Scientist: An arginine on one of the target's strands lies among aromatic residues of the antibody Fv modelled against it. The target is a SiaC family regulatory phosphoprotein domain-containing protein from Chloracidobacterium.

Its sequence, possibly one domain of the protein, is: MQTLYIEKTKATPRIAFDAATGILNMEGDSYPENAMHFYQPVLDWLSLYLIESFTPITLNFRLDYFNTSSSKCIITILEMVEHAVKAGRTVTLNWHYYEDDDDMREHGEEFAEDFSIPFKFVAIPS

The starting Fv is: VH: QVQLVQSGAEVKKPGASVKVSCKGSGYTFTRHAMHWVRQAPGQRLEWIGEIYPDIGIIKYNQKFKGRVTLTVDISASTAYMELSSLRSEDTAVYYCARADYPNSVLVFDIWGQGTLVTVSS VL: DVVMTQSPLSLPVTPGEPASISCRSSQSLVEFGFRPYLNWYLQKPGQSPQLLIYGISNRYSGVPDRFSGSGSGTDFTLKISRVEAEDVGVYYCMQTYGKPLTFGQGTKVEIK

How do they meet?

Colleague: That arginine is target R62, numbering sequentially along each chain instead of by an antibody scheme. VL covers the strands around it and reaches target P125, while VH meets the target loops bearing K10, D29 and Y65. Binder residues carry VH or VL from here on, and the rest belong to the target. Every structure and binding outcome here is computed, and none is measured.

Scientist: With that Fv as the working design, what does VH I57D do?

Colleague: It ranks far worse. VH I57, in CDR-H2, rests against Y65, and with aspartate no reliable complex is predicted. A charged group is probably a poor replacement for hydrocarbon beside that ring.

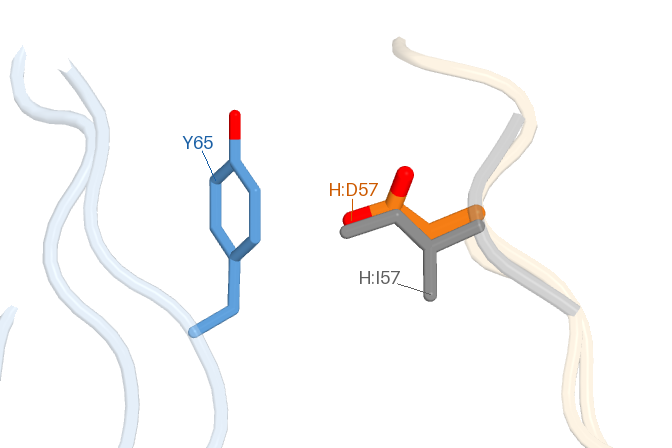
VH I57D near target Y65, laid onto the earlier pose, with the old side chain gray, the new one orange and target residues blue. Each close-up shows one of several predicted models, with close polar atoms joined by dashes; the text follows the consensus of the predictions, so the two can differ.

Scientist: And VH Y101K, in CDR-H3?

Colleague: Predicted binding is far weaker. The tyrosine lies against K8 and K10, whereas the lysine variant has no dependable placement. Losing a ring that can cover those long side chains, and adding positive charge beside them, may both matter.

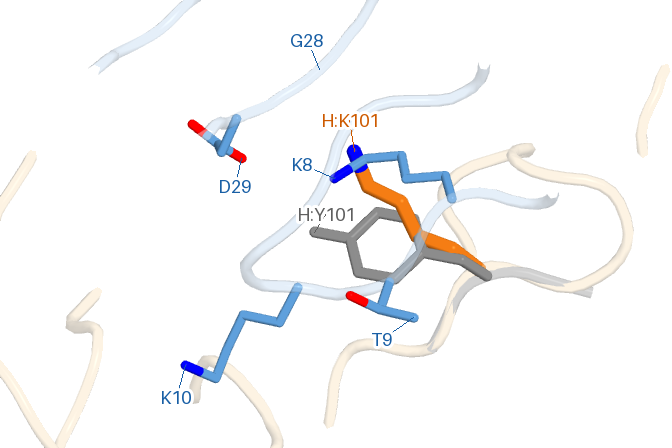
VH Y101K on the earlier pose, with target K8, T9, K10, G28 and D29.

Scientist: What about VH Y101E together with VH S104W?

Colleague: The pair underperforms badly in silico. VH S104, also in CDR-H3, hydrogen-bonds through its backbone to E7, bonds to the backbone of K8 and touches R14. Although glutamate could complement the nearby lysines, the variant's pose is uncertain. The missing tyrosine, the tryptophan's bulk or both could be responsible.

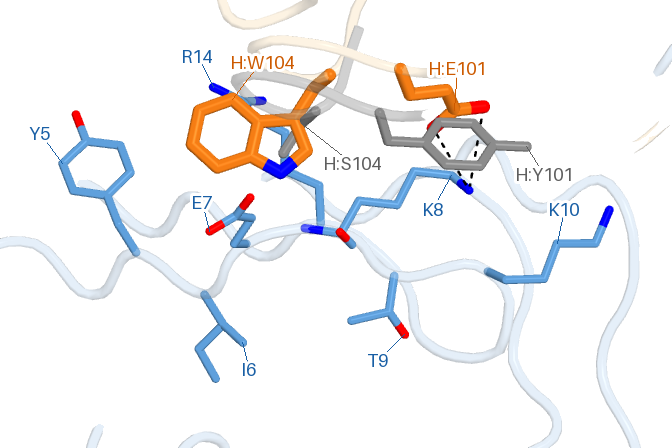
VH Y101E and VH S104W with target Y5 through K10 and R14.

Scientist: How does VL G33Q fare?

Colleague: It is a much poorer predicted binder. The backbone of this CDR-L1 glycine hydrogen-bonds to R14 and N25. With glutamine, the Fv sits differently and the residue makes no lasting contact, suggesting that the close backbone approach depends on glycine's size or flexibility.

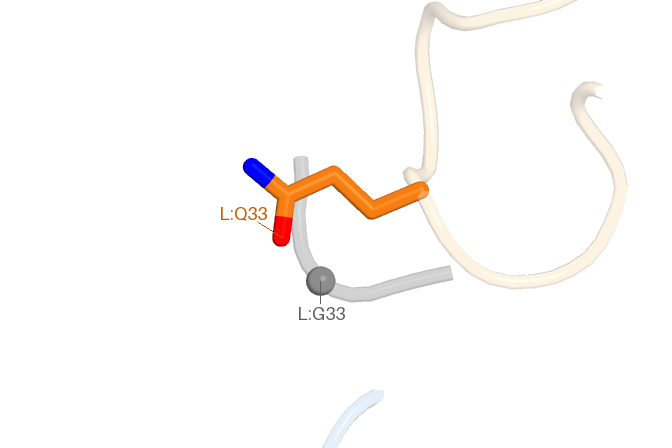
VL G33Q, with the earlier binder laid onto the variant's pose.

Scientist: And VL K99V, in CDR-L3?

Colleague: It is predicted to destabilize the complex greatly. The lysine leans on Y98 and shares a backbone hydrogen bond with P125, while valine leaves the docking unresolved. A short, branched side chain may be unable to reach along Y98.

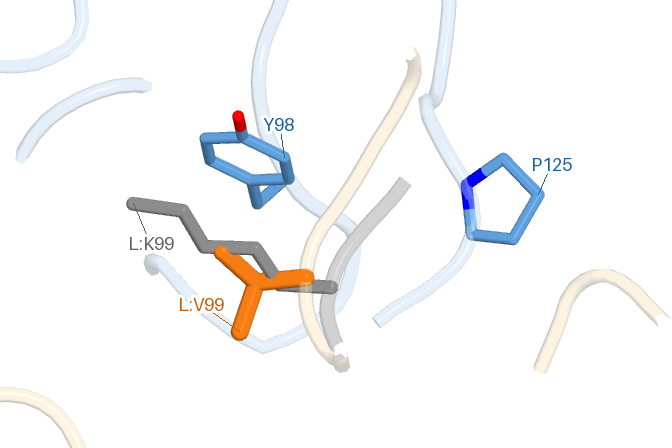
VL K99V on the earlier pose, with target Y98 and P125.

Scientist: What happens with VL R35Y, in CDR-L1?

Colleague: It ranks worse. The arginine touches R14 despite their like charges, and its backbone hydrogen-bonds to E27. Tyrosine keeps the R14 contact without the repulsion, but the E27 bond disappears, as do the contacts of VL F32 and VL F34 with N25. The ring seems to disturb the loop's fit.

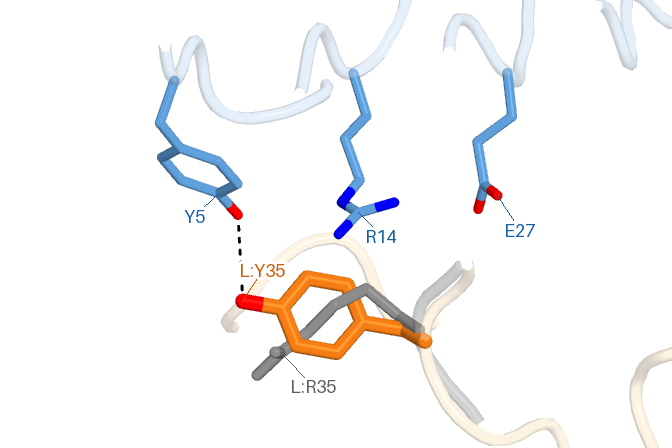
VL R35Y with target Y5, R14 and E27.

Scientist: How about VH A33W?

Colleague: Predicted binding is much weaker. This CDR-H1 alanine only grazes K10, and tryptophan yields no trustworthy pose. There may be little room here despite the light contact.

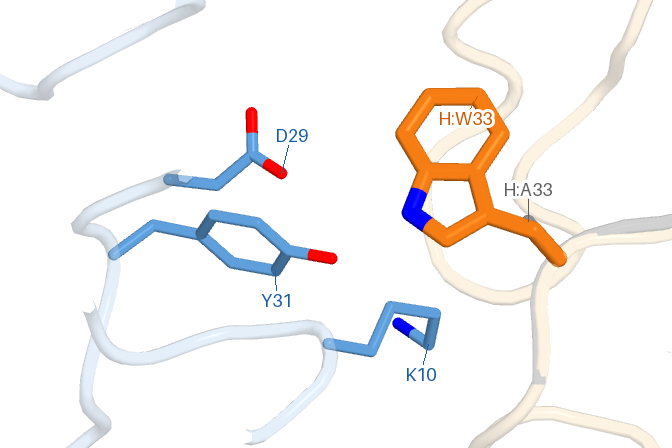
VH A33W on the earlier pose, with target K10, D29 and Y31.

Scientist: And VH Y101Q?

Colleague: That variant ranks far worse. Glutamine keeps the tyrosine's contact with K8 but loses the one with K10. Since a neutral replacement also does poorly, the missing aromatic surface is a likelier common explanation at this position than charge.

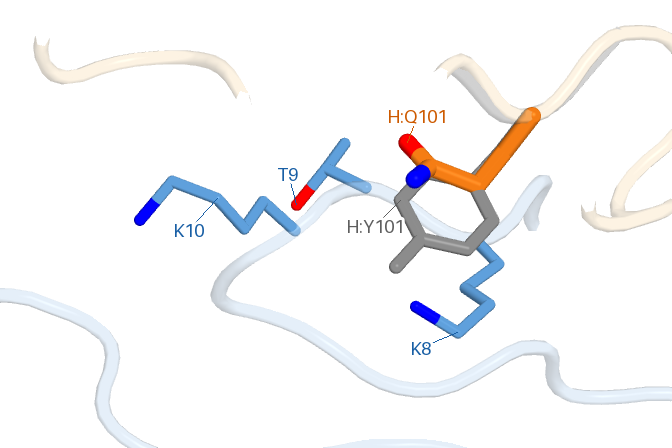
VH Y101Q with target K8, T9 and K10.

Scientist: What does VH I57V do alongside VL L101K?

Colleague: Together they make a better predicted binder, which becomes the working design. Valine preserves the nonpolar contact with Y65. In CDR-L3, the leucine has no consistent target partner, but the lysine hydrogen-bonds to Y98, despite lying near positive R62. VL K99 also gains a salt bridge to D100 and contact with S126. The new contacts are on VL, though neither substitution appears alone, so the credit stays with the pair.

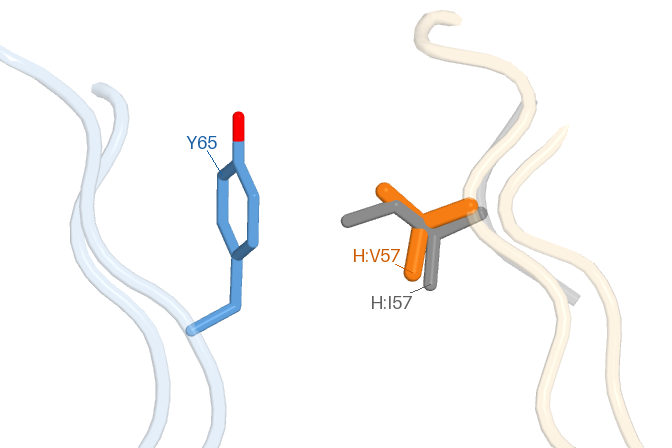
VH I57V with target Y65.

Scientist: On that background, what about VL R35T?

Colleague: It outperforms the working design in silico and is carried forward. In the working design, the arginine just presses against like-charged R14. Threonine keeps that contact without the charge and hydrogen-bonds to E27 through both backbone and side chain. A small hydroxyl-bearing residue apparently fits where tyrosine does not.

Elsewhere, VH K59 gains salt bridges to D29 and D64, VH N103 gains a backbone bond to E7 as VH S104 loses a bond to it, and VL E31 and VL F34 let go of H96. The effect may therefore extend beyond this residue.

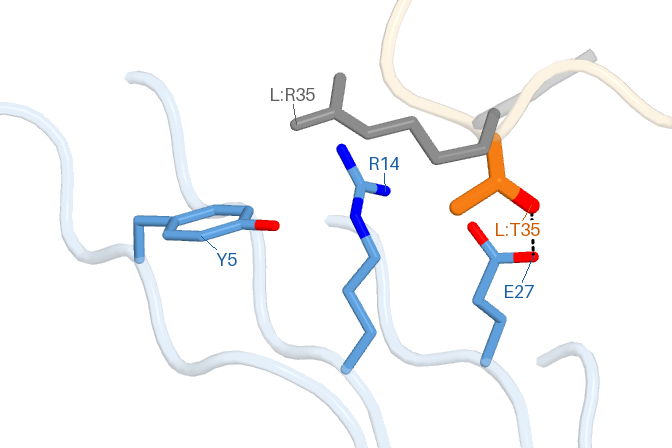
VL R35T with target Y5, R14 and E27.

Scientist: And VH Y52N, in CDR-H2?

Colleague: It ranks about the same, so the working design keeps tyrosine. That residue hydrogen-bonds to D29 and lies against D29 and Y31, whereas asparagine bonds to Y31. VH K59 loses its D29 bridge, but VH Q62 bonds to D100, VH S104 regains its E7 bond and VL T35 settles against E27. These changes plausibly cancel out.

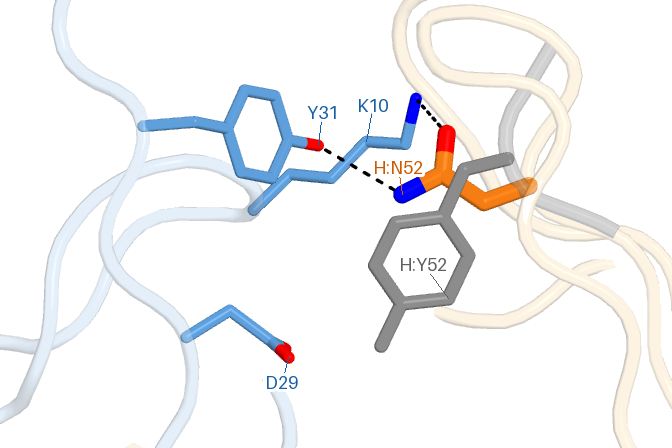
VH Y52N with target K10, D29 and Y31.

Scientist: What does VH S104Y do?

Colleague: It is predicted to destabilize the complex severely. Serine's close contacts with E7, K8 and R14 give way to an uncertain pose. This substitution comes alone, so it suggests more directly than the tryptophan variant that a large ring does not fit here.

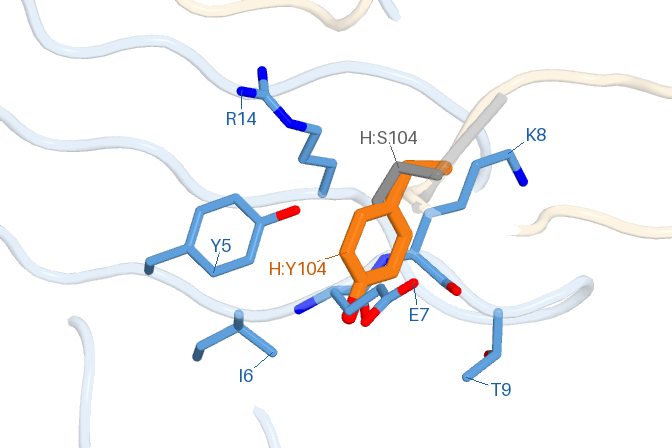
VH S104Y on the earlier pose, with target Y5 through T9 and R14.

Scientist: How about VH H32L with VL Y97F?

Colleague: Predicted binding is essentially unchanged, and neither is kept. In CDR-H1, histidine and leucine alike only brush K10. In CDR-L3, phenylalanine retains tyrosine's contacts with I124 and P125 and adds a backbone bond to Y98, while VL K101 loses its own bond to Y98. VH D54 gains a bond to Y31 and VH Y101 touches T9, without evident net benefit.

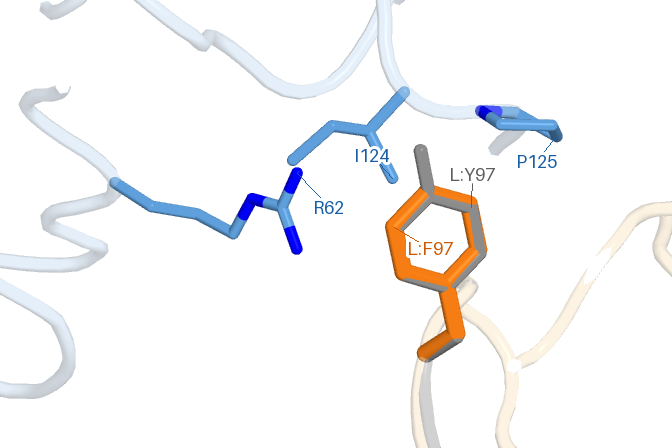
VL Y97F with target R62, I124 and P125.

Scientist: And VL G33P with VL G98N?

Colleague: The combination is a far poorer predicted binder. VL G33 bonds to R14 and N25, and VL G98, in CDR-L3, skims Y98, I124 and P125, but the variant cannot be placed reliably. Proline restricts the backbone and lacks an amide hydrogen, which would fit a need for glycine in CDR-L1, though the asparagine could also be responsible.

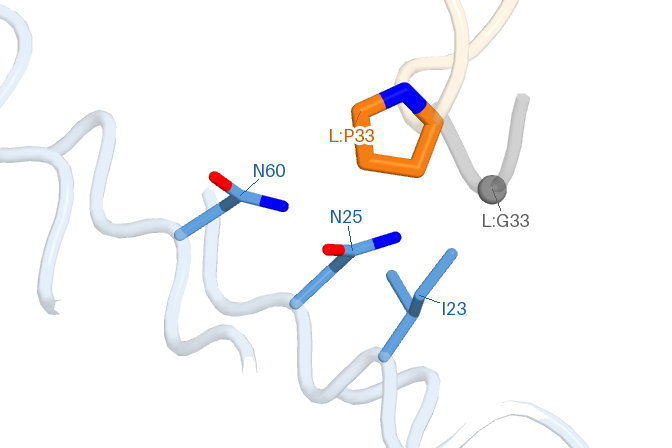
VL G33P with target I23, N25 and N60.

Scientist: What happens with VL K99D?

Colleague: It underperforms by a wide margin in silico. The lysine now touches Y98 and S126, bridges to D100 and keeps its backbone bond with P125. Aspartate gives no convincing pose. Like valine it probably lacks the reach, and it may also repel D100.

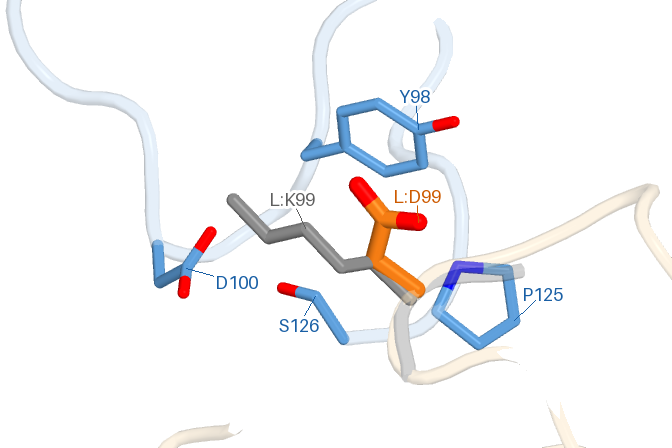
VL K99D on the earlier pose, with target Y98, D100, P125 and S126.

Scientist: And VL Y97F alone?

Colleague: It ranks about level with the working design and is not adopted. Tyrosine contacts I124 and P125, while phenylalanine contacts I124 and R62 and makes a backbone bond to Y98. VL K101 again loses its Y98 bond, and VL T35 gains packing against E27. The tyrosine's hydroxyl appears dispensable.

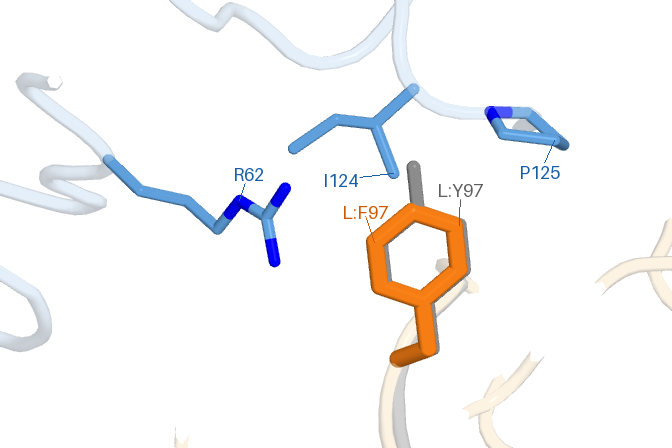
VL Y97F beside target R62, I124 and P125.

Scientist: What about VH Y52K?

Colleague: Predicted binding is stronger, and the substitution joins the working design. Lysine lies against D29 and Y31 as tyrosine does, but replaces the hydrogen bond to D29 with a salt bridge. That charge pairing, which asparagine cannot offer, is a likely reason. Meanwhile, VH K59 trades its bridges with D29 and D64 for one with D101, and VL T35 rests against E27.

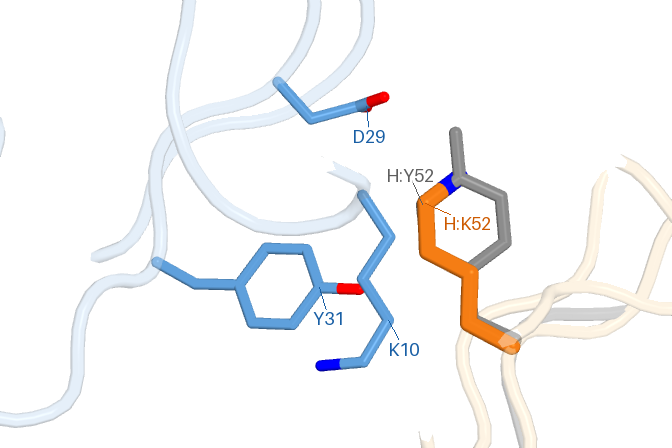
VH Y52K with target K10, D29 and Y31.

Scientist: Which variant ranks best overall?

Colleague: The one carrying VH Y52K, VH I57V, VL R35T and VL L101K. It ranks far better than the start, and its interface is predicted with confidence.

Its sequence is: VH: QVQLVQSGAEVKKPGASVKVSCKGSGYTFTRHAMHWVRQAPGQRLEWIGEIKPDIGVIKYNQKFKGRVTLTVDISASTAYMELSSLRSEDTAVYYCARADYPNSVLVFDIWGQGTLVTVSS VL: DVVMTQSPLSLPVTPGEPASISCRSSQSLVEFGFTPYLNWYLQKPGQSPQLLIYGISNRYSGVPDRFSGSGSGTDFTLKISRVEAEDVGVYYCMQTYGKPKTFGQGTKVEIK

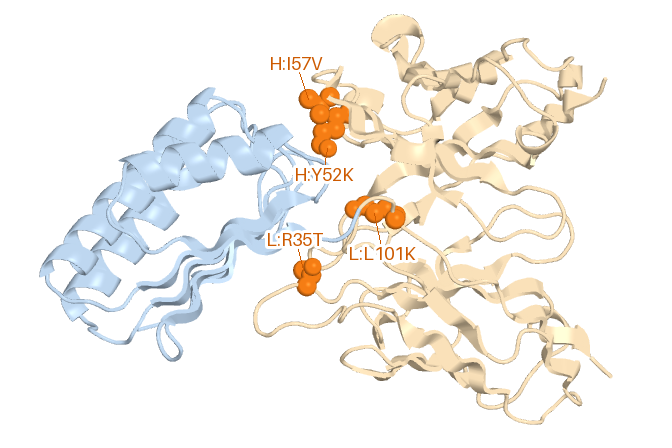
The whole final complex, with the target pale blue, the binder pale orange and side chains that differ from the start as orange spheres.

Scientist: So what does this target want from a binder?

Colleague: On VH, the predictions favor matched charges, with VH K52 at D29, VH D54 at K10 and VH K59 at D101. They also favor nonpolar VH I55 and VH V57 against Y65, aromatic VH Y101 across K8 and K10, and small, polar VH S104 beside E7 and K8.

On VL, they favor VL G33 for its backbone bonds to R14 and N25, and small, uncharged VL T35 bonding to E27. R62 is surrounded by aromatic VL F34, VL Y37 and VL Y97 and paired with VL E31, although only VL Y97 among these is varied, and it tolerates phenylalanine. Long, positive VL K99 spans Y98 and D100, with VL K101 also reaching Y98.

The predictions argue against bulky rings in place of VH A33, VH S104 or VL T35, against aspartate beside Y65, and against giving up the ring of VH Y101, the compactness of VL G33 or the reach and charge of VL K99.